Designing a Minibinder Against a YkgJ Family Cysteine Cluster Protein

What can a binder do with an arginine that stands on an exposed helix, one turn away from an aspartate? That arginine is the most distinctive feature of this site on a YkgJ family cysteine cluster protein from Enterobacterales. The structures and the verdicts here are all computed; nobody has measured binding.

Target sequence: MSLEKLLIKDRKCGSCSVCCESLRIEEPELKKFAGVPCQHLKAQGGCSIYNDRPSVCRTWYCGWRILDIGPEMRPDRCGVLIRFDGKTLCFQPVNDGKVTTLLDPEPLRVLSSSIANGITVQISIPTKEGFCSSNVDVTAAMSEVVKTREFDKIRATMIGLIQFAANSKTDPIAPLN

Starting minibinder, the first template: MTKKEILKKLRNELFDAEQDFISDFMKVLQKASDEERDKLDELFFEVYELFQKGFEAIEKASQ

Backbone model:
Amino acid sequence: MSLEKLLIKDRKCGSCSVCCESLRIEEPELKKFAGVPCQHLKAQGGCSIYNDRPSVCRTWYCGWRILDIGPEMRPDRCGVLIRFDGKTLCFQPVNDGKVTTLLDPEPLRVLSSSIANGITVQISIPTKEGFCSSNVDVTAAMSEVVKTREFDKIRATMIGLIQFAANSKTDPIAPLN
Amino acid sequence: MTKKEILKKLRNELFDAEQDFISDFMKVLQKASDEERDKLDELFFEVYELFQKGFEAIEKASQ
């Protein structure tokens, strides 16, 4: 599927550089661990090689650029990076150790609305230092509570899912090759 | 301040404290050994339930 067709007109990254820091990249021309600022990141934000980005950066768009959601949901403003692969939305907190950005009203409303509209949703939660984040499909667990439209109930369910994900075993972070 | 205003302020302060607890707890969990993580899971829910009792008390007082 072409994600480019989903892009909202005139919505550009501006000074947001969250994906330039949060993504693990293993391309021949660019290798970096997740959470490490990219070598092409400008001091003021944005990518210095934007039009010549590696394939992984060019074939992937953050959900803020493709979903009809407000400017407050830009990742650097809300602390949540939404990833979309054409089928699944994944909500990733981008402040290390501050997973509670997923509990803020706007990210949680977007997550809840997505599930209510039949979209598969995952969360990506840090686990142990040196280990990969846990990706948990929350669609089934949240499907009934999102119908209530009650923030406190939805948030309570998400807190339990975040704790479950954080306490899961995952693989060690692989070396860059 | 009115009673209503006081109770709303107390609820907001409790909510903020709960957010801070969850955030700080997750940082502790990230650094914990495998042996400590099961015990930390139980601790998390014990403290979380105390927050819920606090919210329930404020709600009851507001009615």

The arginine is the target's Arg155 and the aspartate its Asp152. The site runs along their helix to Asn167, and takes in the segment from Asp96 to Leu103 and the loop from Pro126 to Glu129. Two binder helices cover it. In helix 1, Arg11 forms a salt bridge with Asp152, Glu18 forms one with Arg155, and Ile22 and Met26 supply nonpolar contact. Helix 2 adds Arg37, Asp41, Phe44 and Tyr48. Each variant below changes two binder residues of the current template.

Problem: Arg37 and Asp41 lie one turn apart in helix 2. What happens with R37Y/D41Q?

Solution: Predicted affinity falls sharply, and the template stays. Arg37 had hydrogen-bonded to Asn167 and to the backbone of Ala166; Tyr37 only packs against Asn167. Gln41 keeps Asp41's hydrogen bond to Gln163. Elsewhere, Asp34 loses its salt bridge with Lys128. Tyrosine lacks arginine's positive charge, which may be part of the cost, though the two mutations are not separated.

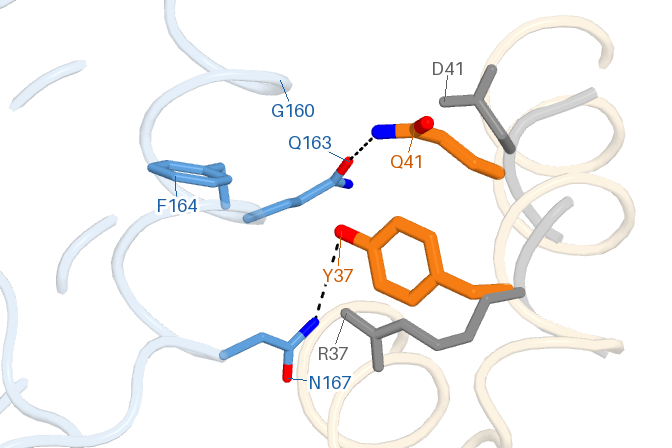
R37Y and D41Q near the target's Gly160, Gln163, Phe164 and Asn167, with the old side chains gray, the new ones orange and the target's residues blue. Here and below, any dashes link polar atoms that lie close in one sampled model; some don't hold up in repeat predictions, and the text doesn't count them.

Problem: In helix 1, can Phe25 shrink and Leu29 become aromatic, as F25L/L29Y?

Solution: A sharp drop in predicted affinity answers this one, and the template is kept. Leu29 had packed against Ala166, while Phe25 made only marginal contact with Gln163. The model no longer settles on a reliable placement, so no new contacts can be read. Tyrosine may simply be too large beside small Ala166.

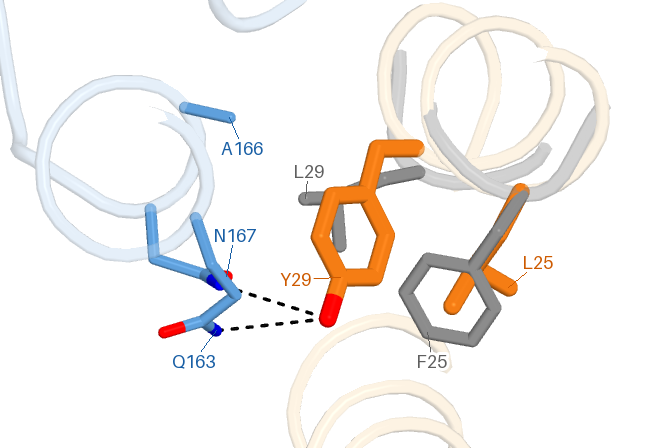
F25L and L29Y beside the target's Gln163, Ala166 and Asn167.

Problem: Q19N shortens a side chain in helix 1 by one carbon, and E49A removes a charge from helix 2. Does the pair matter?

Solution: It does: predicted affinity rises, and both mutations enter the template. Gln19 had hydrogen-bonded to Arg155, whereas Asn19 packs against Thr100. Residue 49 has no steady target contact before or after, so position 19 is the likelier source, though this is not isolated. The shorter side chain perhaps fits better beside Thr100.

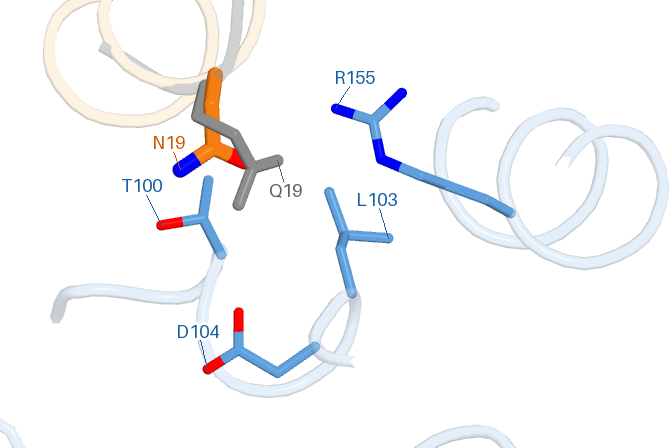
Q19N near the target's Thr100, Leu103, Asp104 and Arg155.

Problem: Would two tyrosines in helix 1, F15Y/M26Y, serve better than the residues they replace?

Solution: Predicted affinity falls, so the template stands. Yet the contacts look richer. Tyr15 still packs on Arg155 and adds a hydrogen bond to it; Tyr26 keeps Met26's packing on Val99, Ile162 and Gln163, then adds Ala166 and hydrogen bonds to Gln163. The contacts do not explain the loss.

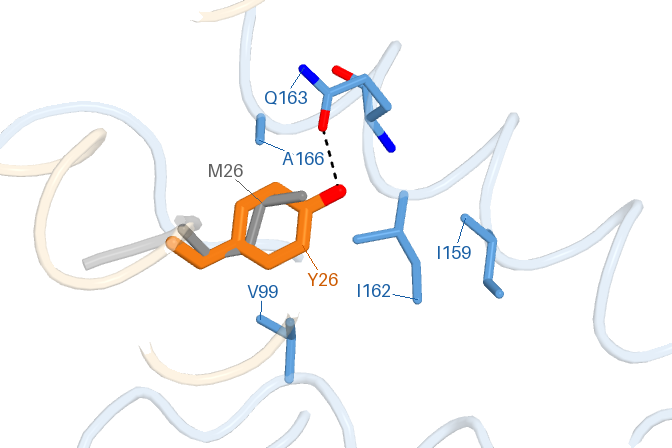
M26Y near the target's Val99, Ile159, Ile162, Gln163 and Ala166.

Problem: What if Met26 loses its side chain and Arg37 its charge, in M26G/R37L?

Solution: The predicted affinity drops a long way, and neither mutation is kept. Met26 had covered Val99, Ile162 and Gln163, and Arg37 had hydrogen-bonded to the backbone of Ala166. The variant has no dependable modelled placement. Glycine has no side chain with which to cover a nonpolar patch, a probable but unseparated contribution.

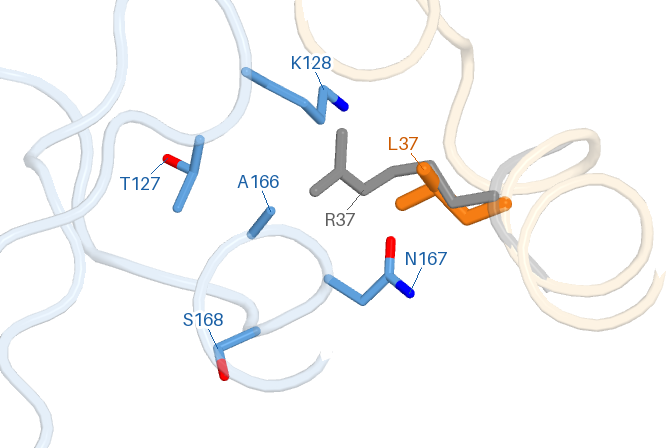
R37L near the target's Thr127, Lys128, Ala166, Asn167 and Ser168.

Problem: Helix 2 can also be trimmed more gently. How does R37A/F45L fare?

Solution: Less well than the template, which remains: predicted affinity falls. Ala37 gives up the hydrogen bond to Ala166's backbone and has only slight contact with Asn167. Leu45 loses Phe45's packing on Gln163. Alanine is too short and nonpolar to replace arginine's polar reach, a plausible reason, but the loss of the ring may also count.

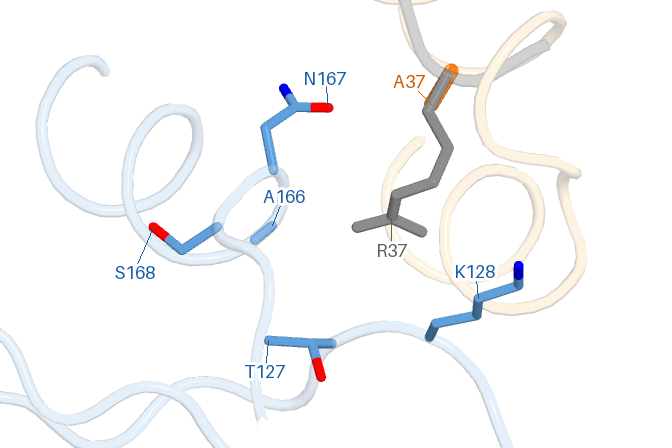
R37A near the target's Thr127, Lys128, Ala166, Asn167 and Ser168.

Problem: Two helix 1 positions become small or charged in N19S/L29D. Can the interface absorb that?

Solution: Not according to the model, which predicts a large fall in affinity; the template is unchanged. Asn19 had packed on Thr100, and Leu29 on Ala166 and Asn167. With both replaced, the docked arrangement becomes unreliable. A negative charge is a poor substitute for leucine beside Ala166, which may explain part of the damage.

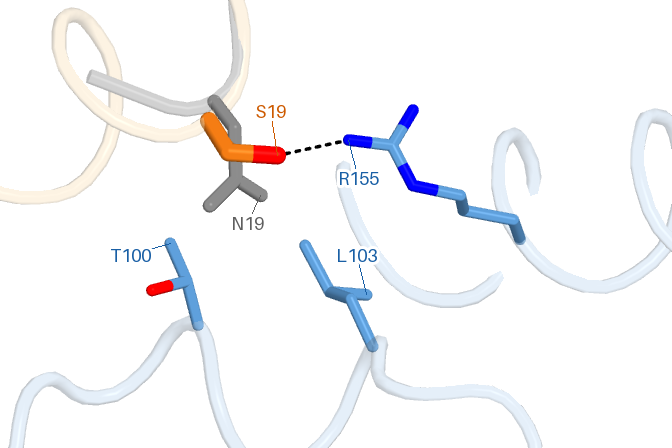
N19S near the target's Thr100, Leu103 and Arg155.

Problem: Positions 37 and 41 return in another combination, R37Q/D41Y. Does a neutral polar residue at 37 suffice when 41 is aromatic?

Solution: Predicted affinity falls steeply, and the template carries on. Before the change, Arg37 reached the backbone of Ala166 and Asp41 hydrogen-bonded to Gln163. Afterwards neither contact can be assigned with confidence. Glutamine is shorter than arginine and uncharged, while tyrosine is much bulkier than aspartate; either could be responsible.

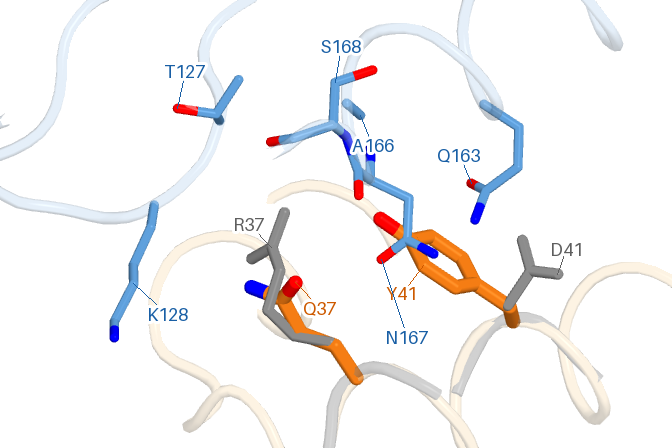
R37Q and D41Y near the target's Thr127, Lys128, Gln163, Ala166, Asn167 and Ser168.

Problem: In helix 1, F15M swaps a ring for a flexible chain and S23D adds a negative charge. What do they do together?

Solution: Predicted affinity rises, and both become part of the template. Met15 keeps the packing on Arg155 and adds Phe151. Ser23 had made only fleeting contact with Lys98 and Thr100; Asp23 packs on both and hydrogen-bonds to Thr100 and to the backbone of Val99 and Thr100. Aspartate's charge and polarity seem suited to this polar corner, but credit is shared with Met15.

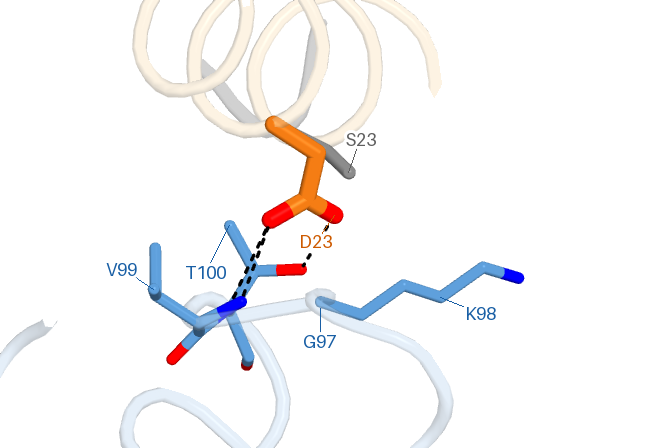
S23D near the target's Gly97, Lys98, Val99 and Thr100.

Problem: Can position 23 be aromatic instead, with a small nonpolar residue at 37, as in D23F/R37V?

Solution: Predicted affinity collapses, leaving the template as it was. Asp23's hydrogen bonds around Thr100 and Arg37's bonds to Asn167 and Ala166's backbone are no longer seen in any trustworthy placement. Both new side chains are nonpolar and cannot make such bonds, a likely reason, with the shares unknown.

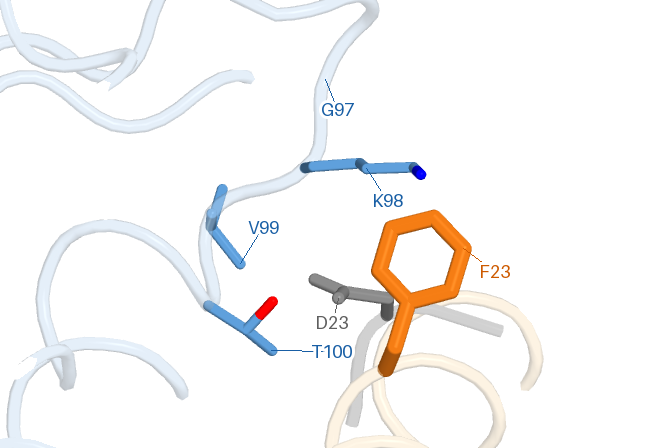
D23F near the target's Gly97, Lys98, Val99 and Thr100.

Problem: Q30E alters charge at the end of helix 1, and F44L removes a ring from helix 2. Is either change tolerated?

Solution: Together they lower predicted affinity, and the template is retained. Residue 30 still hydrogen-bonds, backbone to backbone, with Glu129. Leu44 keeps Phe44's packing on Gln163 but loses Ile159. A new negative charge close to Glu129 may be unwelcome, and the smaller Leu44 covers less; the pair does not say which matters more.

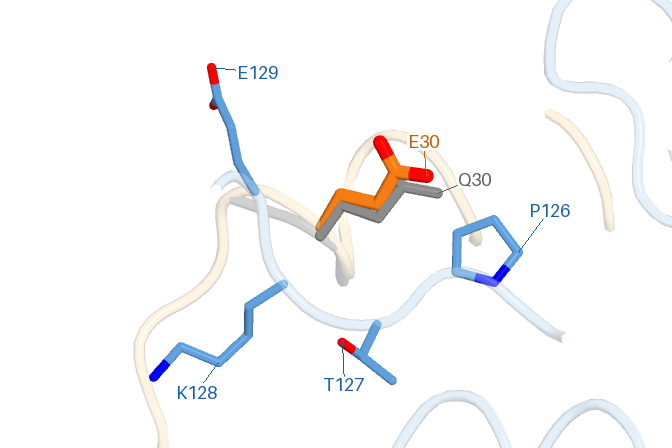
Q30E near the target's Pro126, Thr127, Lys128 and Glu129.

Problem: D41N removes a charge from helix 2 and F45S removes a ring. Should that hurt?

Solution: In the model it helps: predicted affinity rises, and both mutations join the template. Asn41 hydrogen-bonds to Asn167 where Asp41 had bonded to Gln163. Ser45 gives up Phe45's packing on Gln163. Lys27 now reaches Gly97 and the backbone of Asp96, although Leu29 and Phe44 lose contacts. A neutral side chain may suit neutral Asn167, but the contacts only partly account for the gain.

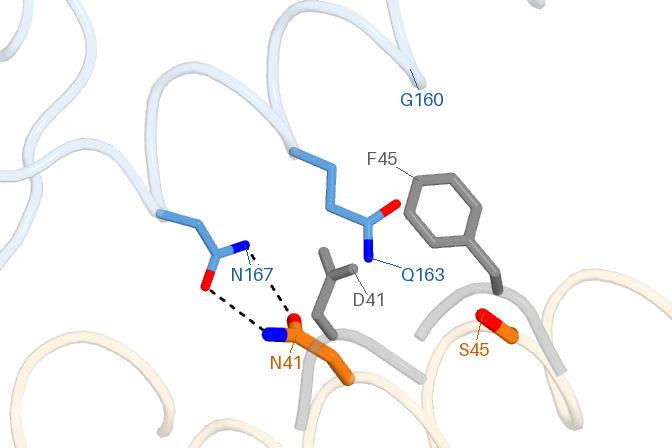
D41N and F45S near the target's Gly160, Gln163 and Asn167.

Problem: N19Q restores the longer amide at 19, and D23M makes 23 nonpolar. How does the template compare?

Solution: The template stays ahead, as predicted affinity falls. Gln19 keeps the hydrogen bond to Arg155 and packs on Leu103, but loses Thr100. Met23 still packs on Lys98 without any of Asp23's hydrogen bonds. Lys27's contacts with Asp96 and Gly97 also go. Methionine's nonpolar chain is a reasonable suspect, not a proven one.

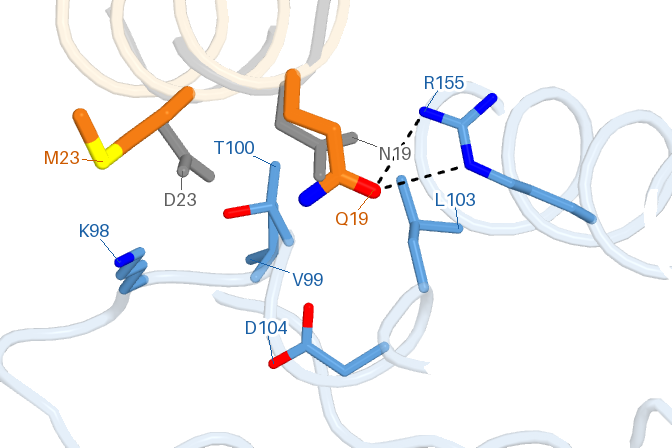
N19Q and D23M near the target's Lys98, Val99, Thr100, Leu103, Asp104 and Arg155.

Problem: What becomes of helix 1 when R11Y removes a charge and M26A cuts back a nonpolar chain?

Solution: Predicted affinity stays about level, so the template is not replaced. Tyr11 exchanges Arg11's salt bridge with Asp152 for a hydrogen bond and packing. Ala26 touches only Val99, losing Ile162, Gln163 and Ala166. Tyrosine's polar group may partly stand in for the lost charge, but the contacts do not settle why the total holds.

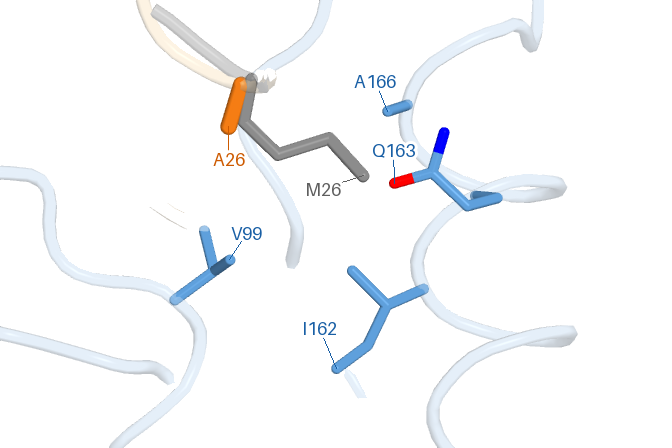
M26A near the target's Val99, Ile162, Gln163 and Ala166.

Problem: D23L/R37V puts branched nonpolar residues at two positions seen before. Is leucine easier to accommodate at 23?

Solution: Predicted affinity still falls, and the template holds. Leu23 packs on Lys98 but makes none of Asp23's hydrogen bonds; Val37 loses Arg37's bond to Ala166's backbone and only grazes Asn167. Neither nonpolar side chain can supply the missing polar contacts, which probably contributes.

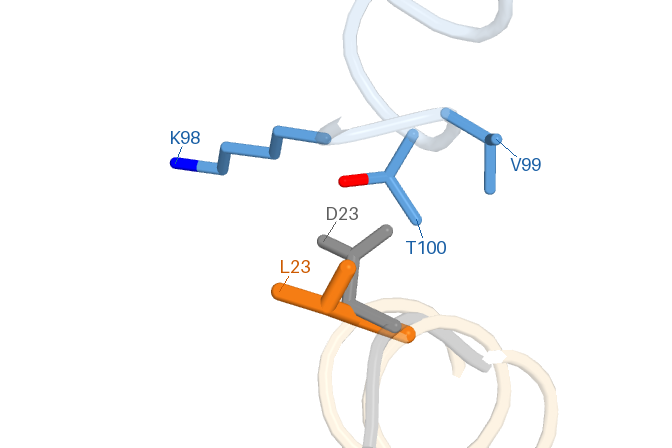
D23L near the target's Lys98, Val99 and Thr100.

Problem: Finally, R11N shortens a charged residue and Q30M makes position 30 nonpolar. What is the effect?

Solution: There is next to no change in predicted affinity, and the template is left alone. Asn11 has no steady contact in place of the salt bridge with Asp152. Met30 keeps both the packing on Pro126 and the backbone-to-backbone hydrogen bond with Glu129. That bond does not depend on side-chain chemistry, which may be why the swap is tolerated.

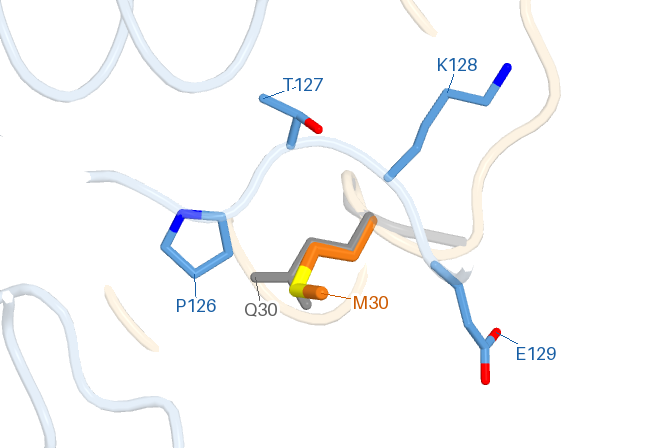
Q30M near the target's Pro126, Thr127, Lys128 and Glu129.

The best design is therefore the template formed by F45S/D41N on top of the earlier Q19N/E49A and F15M/S23D. Its predicted affinity is far above the starting design's.

Final sequence: MTKKEILKKLRNELMDAENDFIDDFMKVLQKASDEERDKLNELFSEVYALFQKGFEAIEKASQ

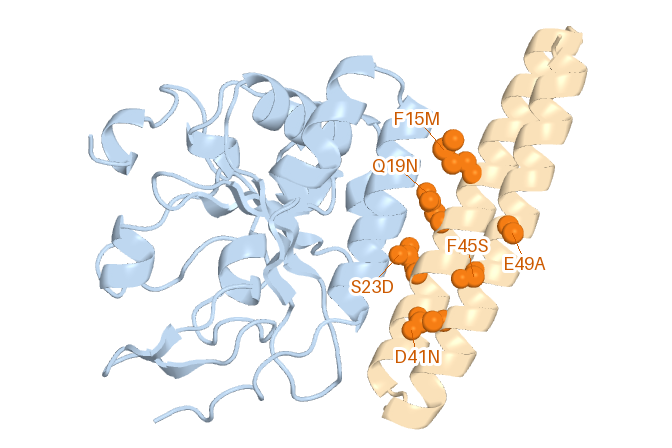
The whole final complex, with the target pale blue, the binder pale orange and the side chains that differ from the start shown as orange spheres.

What does this target want from a binder? The predictions favor a polar, negatively charged side chain at 23, facing Lys98 and Thr100: aspartate came in with a gain, and phenylalanine, methionine and leucine each came with a loss. They favor keeping arginine at 37, near Ala166 and Asn167, since tyrosine, leucine, alanine, glutamine and valine all accompanied losses. Leucine looks best kept at 29, where tyrosine and aspartate both coincided with unreliable placements. Asparagine is favored at 19, beside Thr100 and Arg155, and at 41, near Asn167. Methionine at 15 suits Phe151 and Arg155. All these mutations were tested in pairs, so each lesson is a tendency rather than a proof.

Other positions are looser. Arg11's salt bridge with Asp152 seems replaceable, and position 30 accepts methionine, while glutamate there appeared in a losing pair. At 26, alanine was tolerated in one pair, but glycine and tyrosine came with losses. Avoid nonpolar residues at 23 and 37, and bulk or charge at 29. Above all, do not simply count contacts: the two tyrosines at 15 and 26 gained several, and predicted affinity still fell.